# Editing a minibinder against a PaaI family thioesterase

The starting design is a helical, 63-residue minibinder that lies across the strands of a PaaI family thioesterase and reaches an adjoining loop. Every structure and binding effect here is computed, and nothing has been measured.

Target sequence: MKGAGGPTAEAASFSSEASGTMSPDELNALVQRQFPDYAACRVTDASGTHLLMEADGTRLRTRPGGTISGPEQAGLVDLAAFLLINARLGRSTPMALTTSLQISYLNRPRPGLLRTHARMAKFGRRLCVVLAELSDEAGDLAASATVTYSVPPADAGRLTG

Starting design: NEYDEKFGPIGPETYEDALEMADDMLDVMKNPDFRANYTPEQFAAQLKFWQQAAEWLRAELAK

The two are predicted to dock like this:
Amino acid sequence: MKGAGGPTAEAASFSSEASGTMSPDELNALVQRQFPDYAACRVTDASGTHLLMEADGTRLRTRPGGTISGPEQAGLVDLAAFLLINARLGRSTPMALTTSLQISYLNRPRPGLLRTHARMAKFGRRLCVVLAELSDEAGDLAASATVTYSVPPADAGRLTG
Amino acid sequence: NEYDEKFGPIGPETYEDALEMADDMLDVMKNPDFRANYTPEQFAAQLKFWQQAAEWLRAELAK
């Protein structure tokens, strides 16, 4: 599956103006190293303010009746929020801690391609708030979430002076 | 510490950092998109919590 919706992937990967952000390739490598249970997920677009992540929903747990479980959906939005924070910081931050995940389940997504759009609502020195939406393959909104992270400074004593 | 006893351990190691976090939270709570996933009761409880934390921290830091 090709991730980019624009011109060639090579051109898209080099046209980012957000110097110091992590690219989708770097974020996907991070997922492979630190979140192997999310092997079904792939970041297809990322900046310091927005992130798109796709997931192969056929590899996720379902409820009776065959729709993607609530815990799986919560995990997707939480991971997407975490990855957006790392993209914005331009580095991995394993010490970031989810302090609140408020989620509304709006539809019952069937197994298939799932898309999570995450956007930064607040990027403070110690607090990040991310708004995330999970859509199914048809584009129907399955869940909407507000995710709050406590984040240590980029350098816990030397962040900007 | 006394902050953690009143408001729970939430990450920041200093009262200055905790106040900055509380003020950032109060700021984002002004954004209508933030509250879309909260009931009015849940939102009011969160607002009260962060207002009380910020008030307490300001008082401590003024000592």
């Amino acid at each position: 599956m090709k991730g980019a919706g624009g011109p060639t992937a090579e051109a898209a990967s080099f046209s980012s103006e957000a110097s110091g952000t992590m690219s989708p390739d770097e974020l996907n490598a991070l997922v492979q190293r630190q979140f192997p249970d999310y092997a079904a997920c792939r970041v297809t677009d990322a900046s310091g303010t927005h992130l798109l992540m796709e997931a192969d929903g056929t590899r996720l747990r379902t409820r009776p009746g065959g729709t993607i479980s609530g815990p799986e959906q919560a995990g997707l939005v939480d991971l997407a929020a975490f990855l957006l924070i790392n993209a914005r910081l331009g580095r991995s931050t394993p010490m970031a801690l989810t302090t609140s995940l408020q989620i509304s389940y709006l539809n019952r997504p069937r197994p298939g391609l799932l898309r999570t759009h995450a956007r930064m609502a607040k990027f403070g020195r110690r607090l990040c708030v991310v708004l995330a939406e999970l859509s199914d393959e048809a584009g129907d909104l399955a869940a909407s979430a507000t995710v709050t992270y406590s984040v240590p400074p980029a350098d816990a004593g030397r962040l900007t002076g | 510490n006394e902050y953690d006893e009143k408001f729970g351990p939430i990450g920041p190691e200093t009262y200055e950092d905790a106040l900055e976090m509380a003020d950032d939270m109060l700021d984002v709570m002004k954004n209508p998109d933030f509250r879309a996933n909260y009931t009015p009761e849940q939102f009011a409880a969160q607002l009260k919590f962060w207002q009380q934390a910020a008030e307490w921290l300001r008082a401590e830091l003024a000592k």

The binder's second helix sets acidic side chains against target Lys122, Arg125 and Arg126, and nonpolar ones against target Leu127 and Val129. Farther along, binder Phe34, Asn37 and Tyr38 gather around target Thr146. Each trial edits the best design so far, called the parent sequence.

## Trial 1: D17I/M25Y/Y38F

Binder Asp17 forms salt bridges with target Arg125 and Arg126, Met25 touches target Leu127 and Thr148, and Tyr38 meets target Gln102 and Thr146. Is binding impaired by D17I/M25Y/Y38F?

Result: Yes, predicted binding is severely impaired, and no reliable placement emerges. Isoleucine cannot form salt bridges, which may contribute.

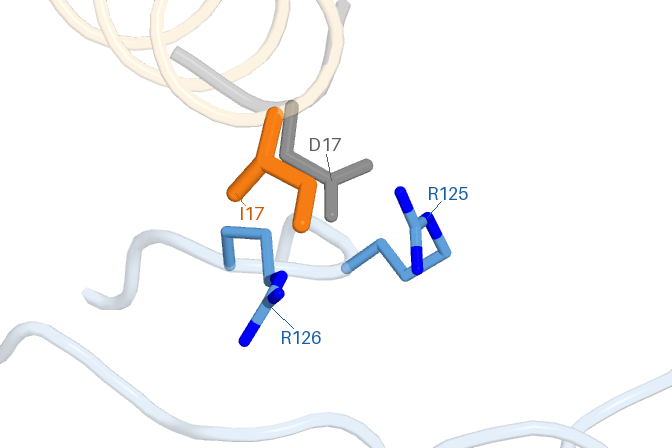
D17I overlaid on the parent pose, with the old side chain gray, the new one orange, and target Arg125 and Arg126 blue. In every panel, a dashed line is a polar contact in that particular model; only those that persist from model to model count as bonds in the text.

## Trial 2: Q42E

Binder Gln42 only grazes target Gln102. What does Q42E do to the strength of the complex?

Result: It is predicted to weaken it, leaving the binder's position uncertain. So faint a contact does not explain the loss.

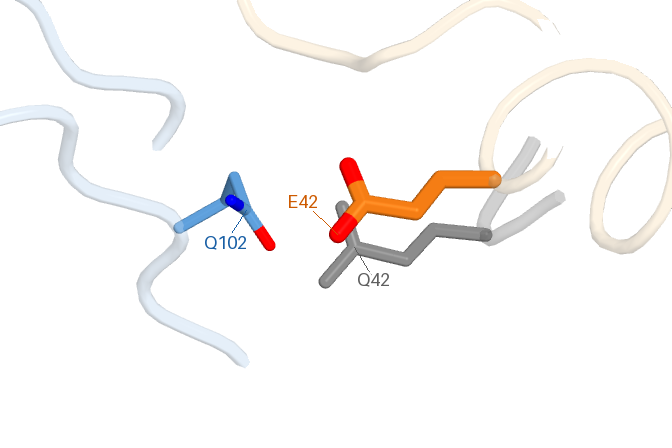
Q42E beside target Gln102.

## Trial 3: M21F/Q46E/K63R

Binder Met21 rests against target Leu127, while binder Gln46 and Lys63 make no lasting contact. Does binding get worse or better with M21F/Q46E/K63R?

Result: Better, by prediction, and this becomes the parent sequence. Binder Phe21 reaches target Arg126 and Ser150 as well as Leu127, although binder Asn37 loses a backbone hydrogen bond to target Gln102. The other edited residues still lack steady contacts, so the ring's broader coverage is a plausible cause, though not an isolated one.

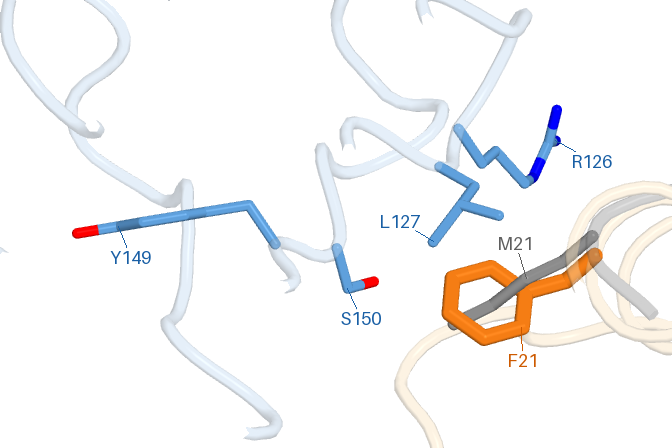
M21F with target Arg126, Leu127 and Ser150.

## Trial 4: E20Q/F21W/N37H

Binder Glu20 touches target Arg125, Phe21 covers the patch around target Leu127, and Asn37 hydrogen-bonds to target Ser104, Ser144 and Thr146. Does E20Q/F21W/N37H weaken or strengthen the grip?

Result: It greatly weakens the predicted grip, with no dependable pose. Histidine may be unable to reproduce the amide's hydrogen bonds, and tryptophan may be too large.

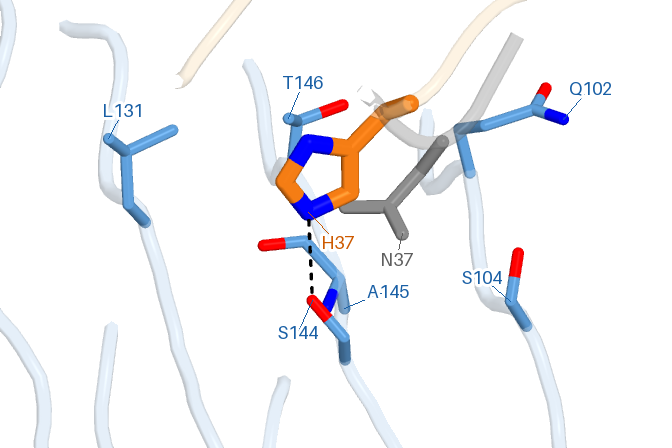
N37H among target Ser104, Ser144 and Thr146.

## Trial 5: D17Q/F21W/M25F

Binder Asp17 pairs with target Arg126, while binder Phe21 and Met25 share target Leu127. Is D17Q/F21W/M25F predicted to be the better binder?

Result: No, it is predicted far worse, and its placement is unresolved. Two enlarged neighbors could crowd the patch just as a salt bridge disappears.

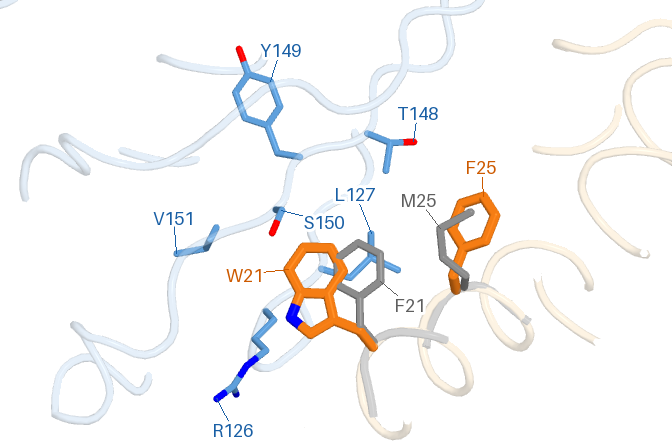
F21W/M25F overlaid on the parent pose, near target Arg126, Leu127 and Thr148.

## Trial 6: E20Q/M25Q/Q42F

Binder Glu20, Met25 and Gln42 touch target Arg125, Leu127 and, faintly, Gln102, respectively. Is E20Q/M25Q/Q42F harmful or helpful?

Result: Very harmful, apparently, with no convincing complex predicted. Removing an acid beside arginine and putting a polar amide against leucine could both be costly.

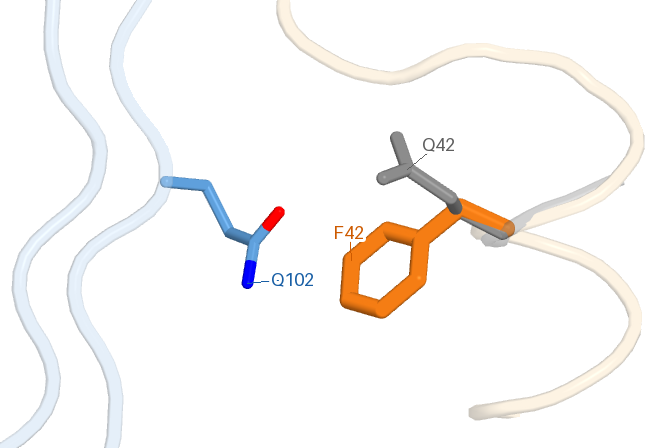
Q42F overlaid on the parent pose, beside target Gln102.

## Trial 7: V28Y

Binder Val28 nestles against target Lys122 and Val129. Is binding impaired by V28Y?

Result: Yes, heavily in the prediction, and the binder finds no clear seat. This lone edit suggests that a space suited to valine cannot hold tyrosine's large ring.

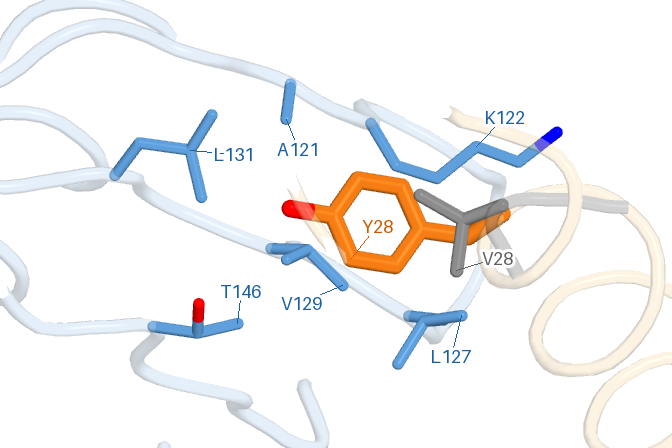
V28Y overlaid on the parent pose, near target Ala121, Lys122 and Val129.

## Trial 8: D24E/D33E/N37Q

Binder Asp24 and Asp33 pair with target Lys122 and Arg119, respectively, and binder Asn37 bonds to the target's hydroxyl cluster. What does D24E/D33E/N37Q do to the strength of the complex?

Result: It sharply weakens the modelled complex, whose arrangement becomes doubtful. Each edit keeps its functional group but adds a carbon, so reach probably matters at one or more of these positions.

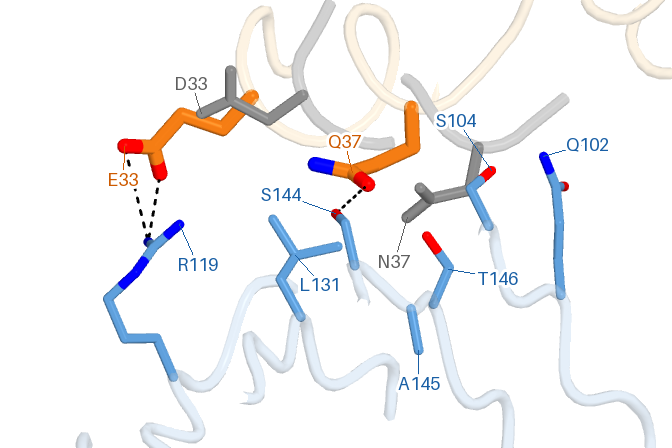
D33E/N37Q with target Arg119, Ser104, Ser144 and Thr146.

## Trial 9: D24S/F34R/Q42L

Binder Asp24 pairs with target Lys122, Phe34 lies against target Val129 and Thr146, and Gln42 brushes target Gln102. Does binding get worse or better with D24S/F34R/Q42L?

Result: Much worse, by prediction, with no trustworthy pose. Likely costs include a lost salt bridge and a positive charge on a largely nonpolar patch.

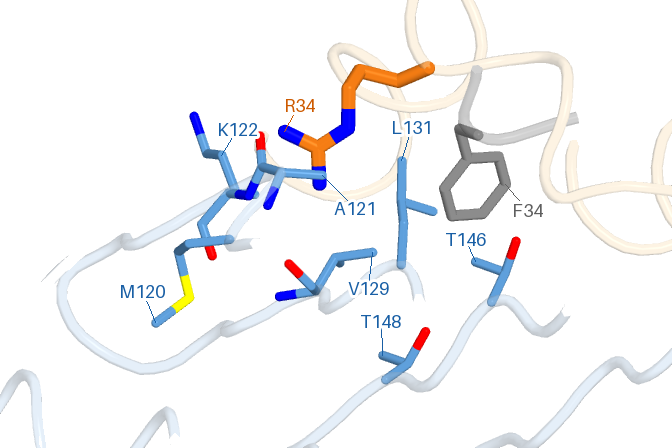
F34R overlaid on the parent pose, near target Val129, Leu131 and Thr146.

## Trial 10: F21Y/V28E/F34A

Binder Phe21 covers target Leu127, while binder Val28 and Phe34 both meet target Val129. Does F21Y/V28E/F34A weaken or strengthen the grip?

Result: It weakens the expected grip greatly, and no placement is convincing. A charge at binder position 28 and a missing ring at 34 may undo the nonpolar packing; the tyrosine's effect cannot be separated.

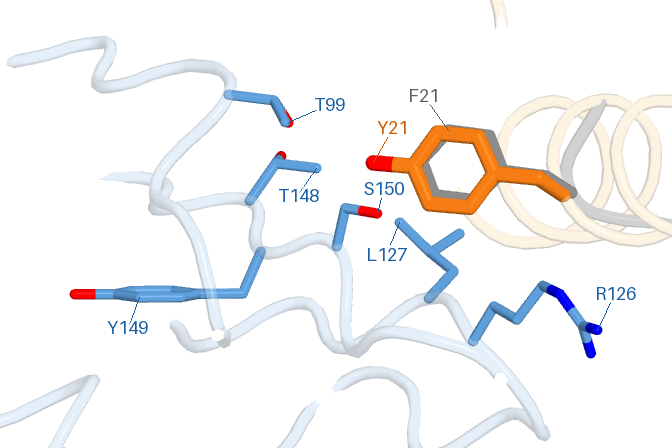
F21Y overlaid on the parent pose, near target Arg126, Leu127 and Ser150.

## Trial 11: P12I

Binder Pro12, in a loop, leans on target Arg126. Is P12I predicted to be the better binder?

Result: Yes, predicted better, and it becomes the parent sequence. Binder Ile12 touches the same arginine, so the contacts alone do not explain the gain. A freer backbone or snugger fit might.

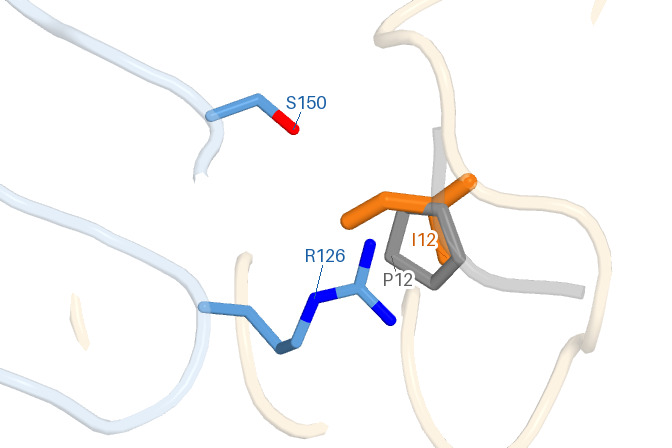
P12I with target Arg126 and Ser150.

## Trial 12: D17G/M25F/F34Y/N37Y

Binder Asp17 pairs with the target's loop arginines, Met25 touches target Leu127, and binder Phe34 and Asn37 both hydrogen-bond to target Thr146. Is D17G/M25F/F34Y/N37Y harmful or helpful?

Result: Very harmful, the prediction says. Binder Gly17 loses the salt bridges, Tyr34 loses the backbone hydrogen bond, and Tyr37 trades its bonds to the hydroxyl cluster for one to target Glu133. New hydrogen bonds from binder Asp24 and Tyr38 apparently cannot compensate.

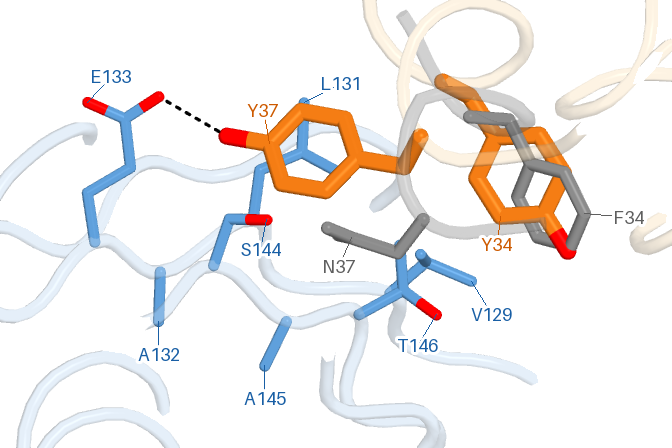
F34Y/N37Y with target Val129, Glu133 and Thr146.

## Trial 13: I12L/E20R/M25F/N37L

Binder Ile12 and Met25 touch target Arg126 and Leu127, respectively. Binder Glu20 pairs with target Arg125, and Asn37 engages the target's hydroxyls. Is binding impaired by I12L/E20R/M25F/N37L?

Result: Yes, predicted binding falls steeply, and the pose is uncertain. Arginine facing arginine probably repels, and leucine cannot replace an amide's hydrogen bonds.

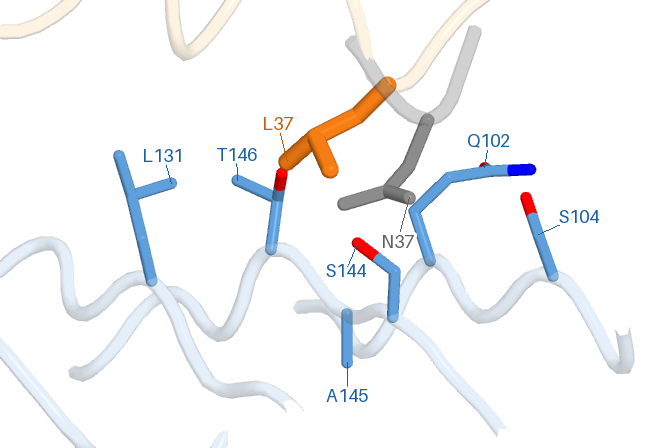
N37L overlaid on the parent pose, among target Ser104, Ser144 and Thr146.

## Trial 14: P9K/D33E/P40D/F49M

Binder Asp33 forms a salt bridge with target Arg119, while binder Pro9, Pro40 and Phe49 sit in helices without persistent target contacts. What does P9K/D33E/P40D/F49M do to the strength of the complex?

Result: It strengthens the modelled complex and gives the new parent sequence. Binder Glu33 keeps the bridge, and Lys9 just brushes target Leu97. These contacts explain little; replacing prolines may help the helices, but no single edit can take the credit.

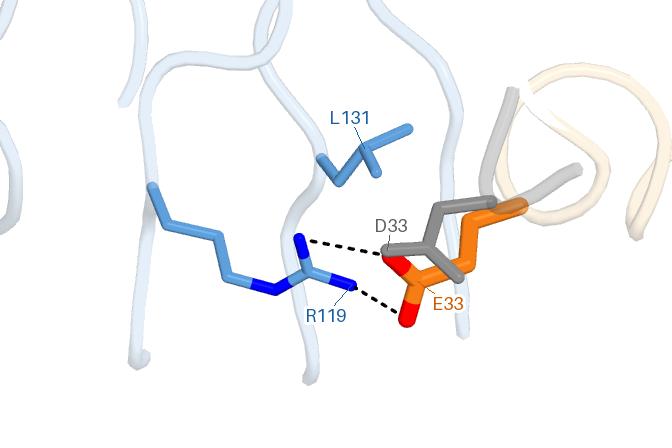
D33E with target Arg119 and Leu131.

## Trial 15: Y38L

Binder Tyr38 extends from a loop to target Gln102 and Thr146. Does binding get worse or better with Y38L?

Result: Much worse, as computed. Binder Leu38 reaches only target Gln102. Despite new contacts elsewhere, binder Phe34 and Asn37 lose hydrogen bonds to target Thr146 and Ser104, respectively, suggesting that the ring braces its neighbors.

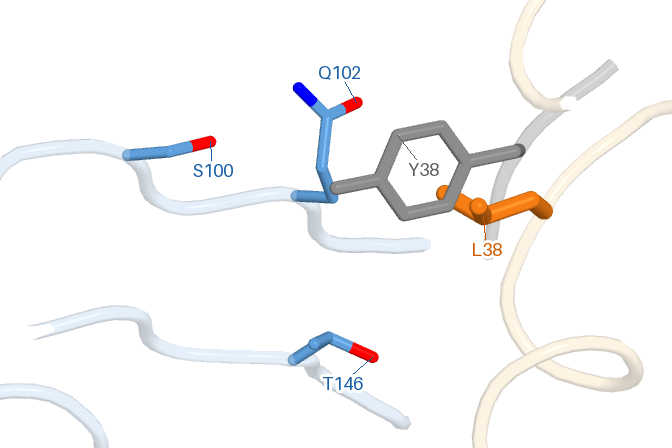
Y38L with target Ser100, Gln102 and Thr146.

## Trial 16: Y38N

In the parent sequence, binder Tyr38 still spans target Gln102 and Thr146. Does Y38N weaken or strengthen the grip?

Result: It greatly weakens the predicted grip. Binder Asn38 scarcely reaches target Gln102, and although binder Glu46 gains a hydrogen bond there, binder Phe34 again loses its backbone bond. Polarity seems no substitute for the ring's size.

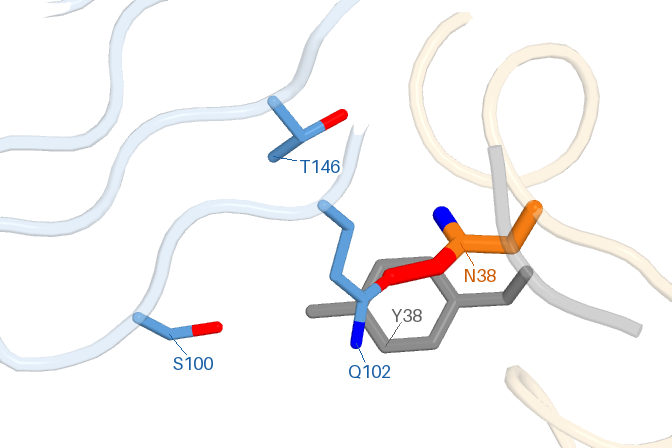
Y38N with target Ser100, Gln102 and Thr146.

## Trial 17: G11Q/F34L/Y38T

Binder Gly11 makes a backbone hydrogen bond to target Arg126, and binder Phe34 and Tyr38 both touch target Thr146. Is G11Q/F34L/Y38T predicted to be the better binder?

Result: No, predicted far worse. Binder Gln11 keeps the bond and adds contact with target Leu97, but Leu34 shifts to target Val129 and Leu131, and Thr38 merely skims target Gln102. Both let go of target Thr146, a likely cost.

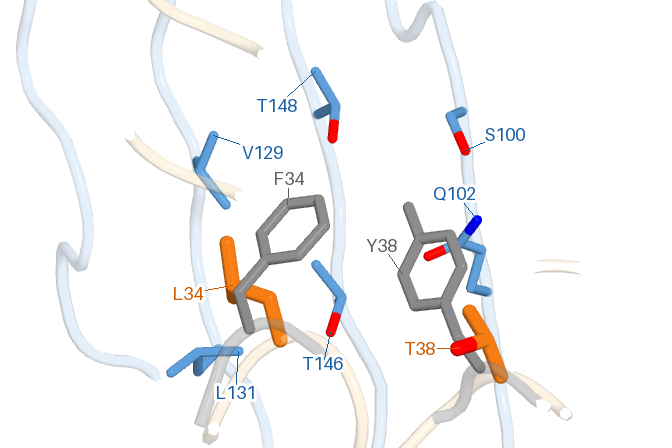
F34L/Y38T with target Gln102, Val129, Leu131 and Thr146.

## What does this target want from a binder?

The best design carries P9K/P12I/M21F/D33E/P40D/Q46E/F49M/K63R, from trials 3, 11 and 14. It is predicted to bind far better than the start, with a confidently modelled interface.

Final design: NEYDEKFGKIGIETYEDALEFADDMLDVMKNPEFRANYTDEQFAAELKMWQQAAEWLRAELAR

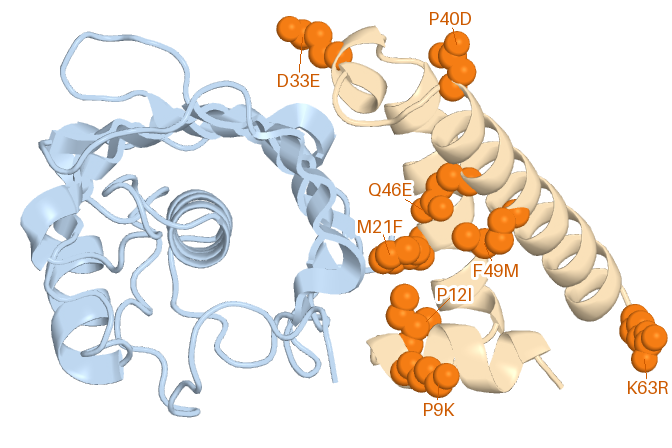
The final complex, with the target pale blue, the binder pale orange and side chains changed from the start as orange spheres.

The predictions favor acids facing the target's basic residues: binder Asp17 and Glu20 at the target's Arg125–Arg126 loop, Asp24 and Asp27 at target Lys122, and Glu33 at target Arg119. They also favor well-fitted nonpolar side chains, with binder Ile12 against target Arg126, Phe21 and Met25 on target Leu127, and a compact Val28 by target Val129. Around target Thr146, they favor the rings of binder Phe34 and Tyr38, along with the short, hydrogen-bonding amide of Asn37.

Single edits argue against tyrosine at binder position 28, glutamate at 42, and leucine or asparagine at 38. Less directly, combined edits argue against removing the interface acids, enlarging binder Phe21 or Met25, or replacing binder Phe34 or Asn37.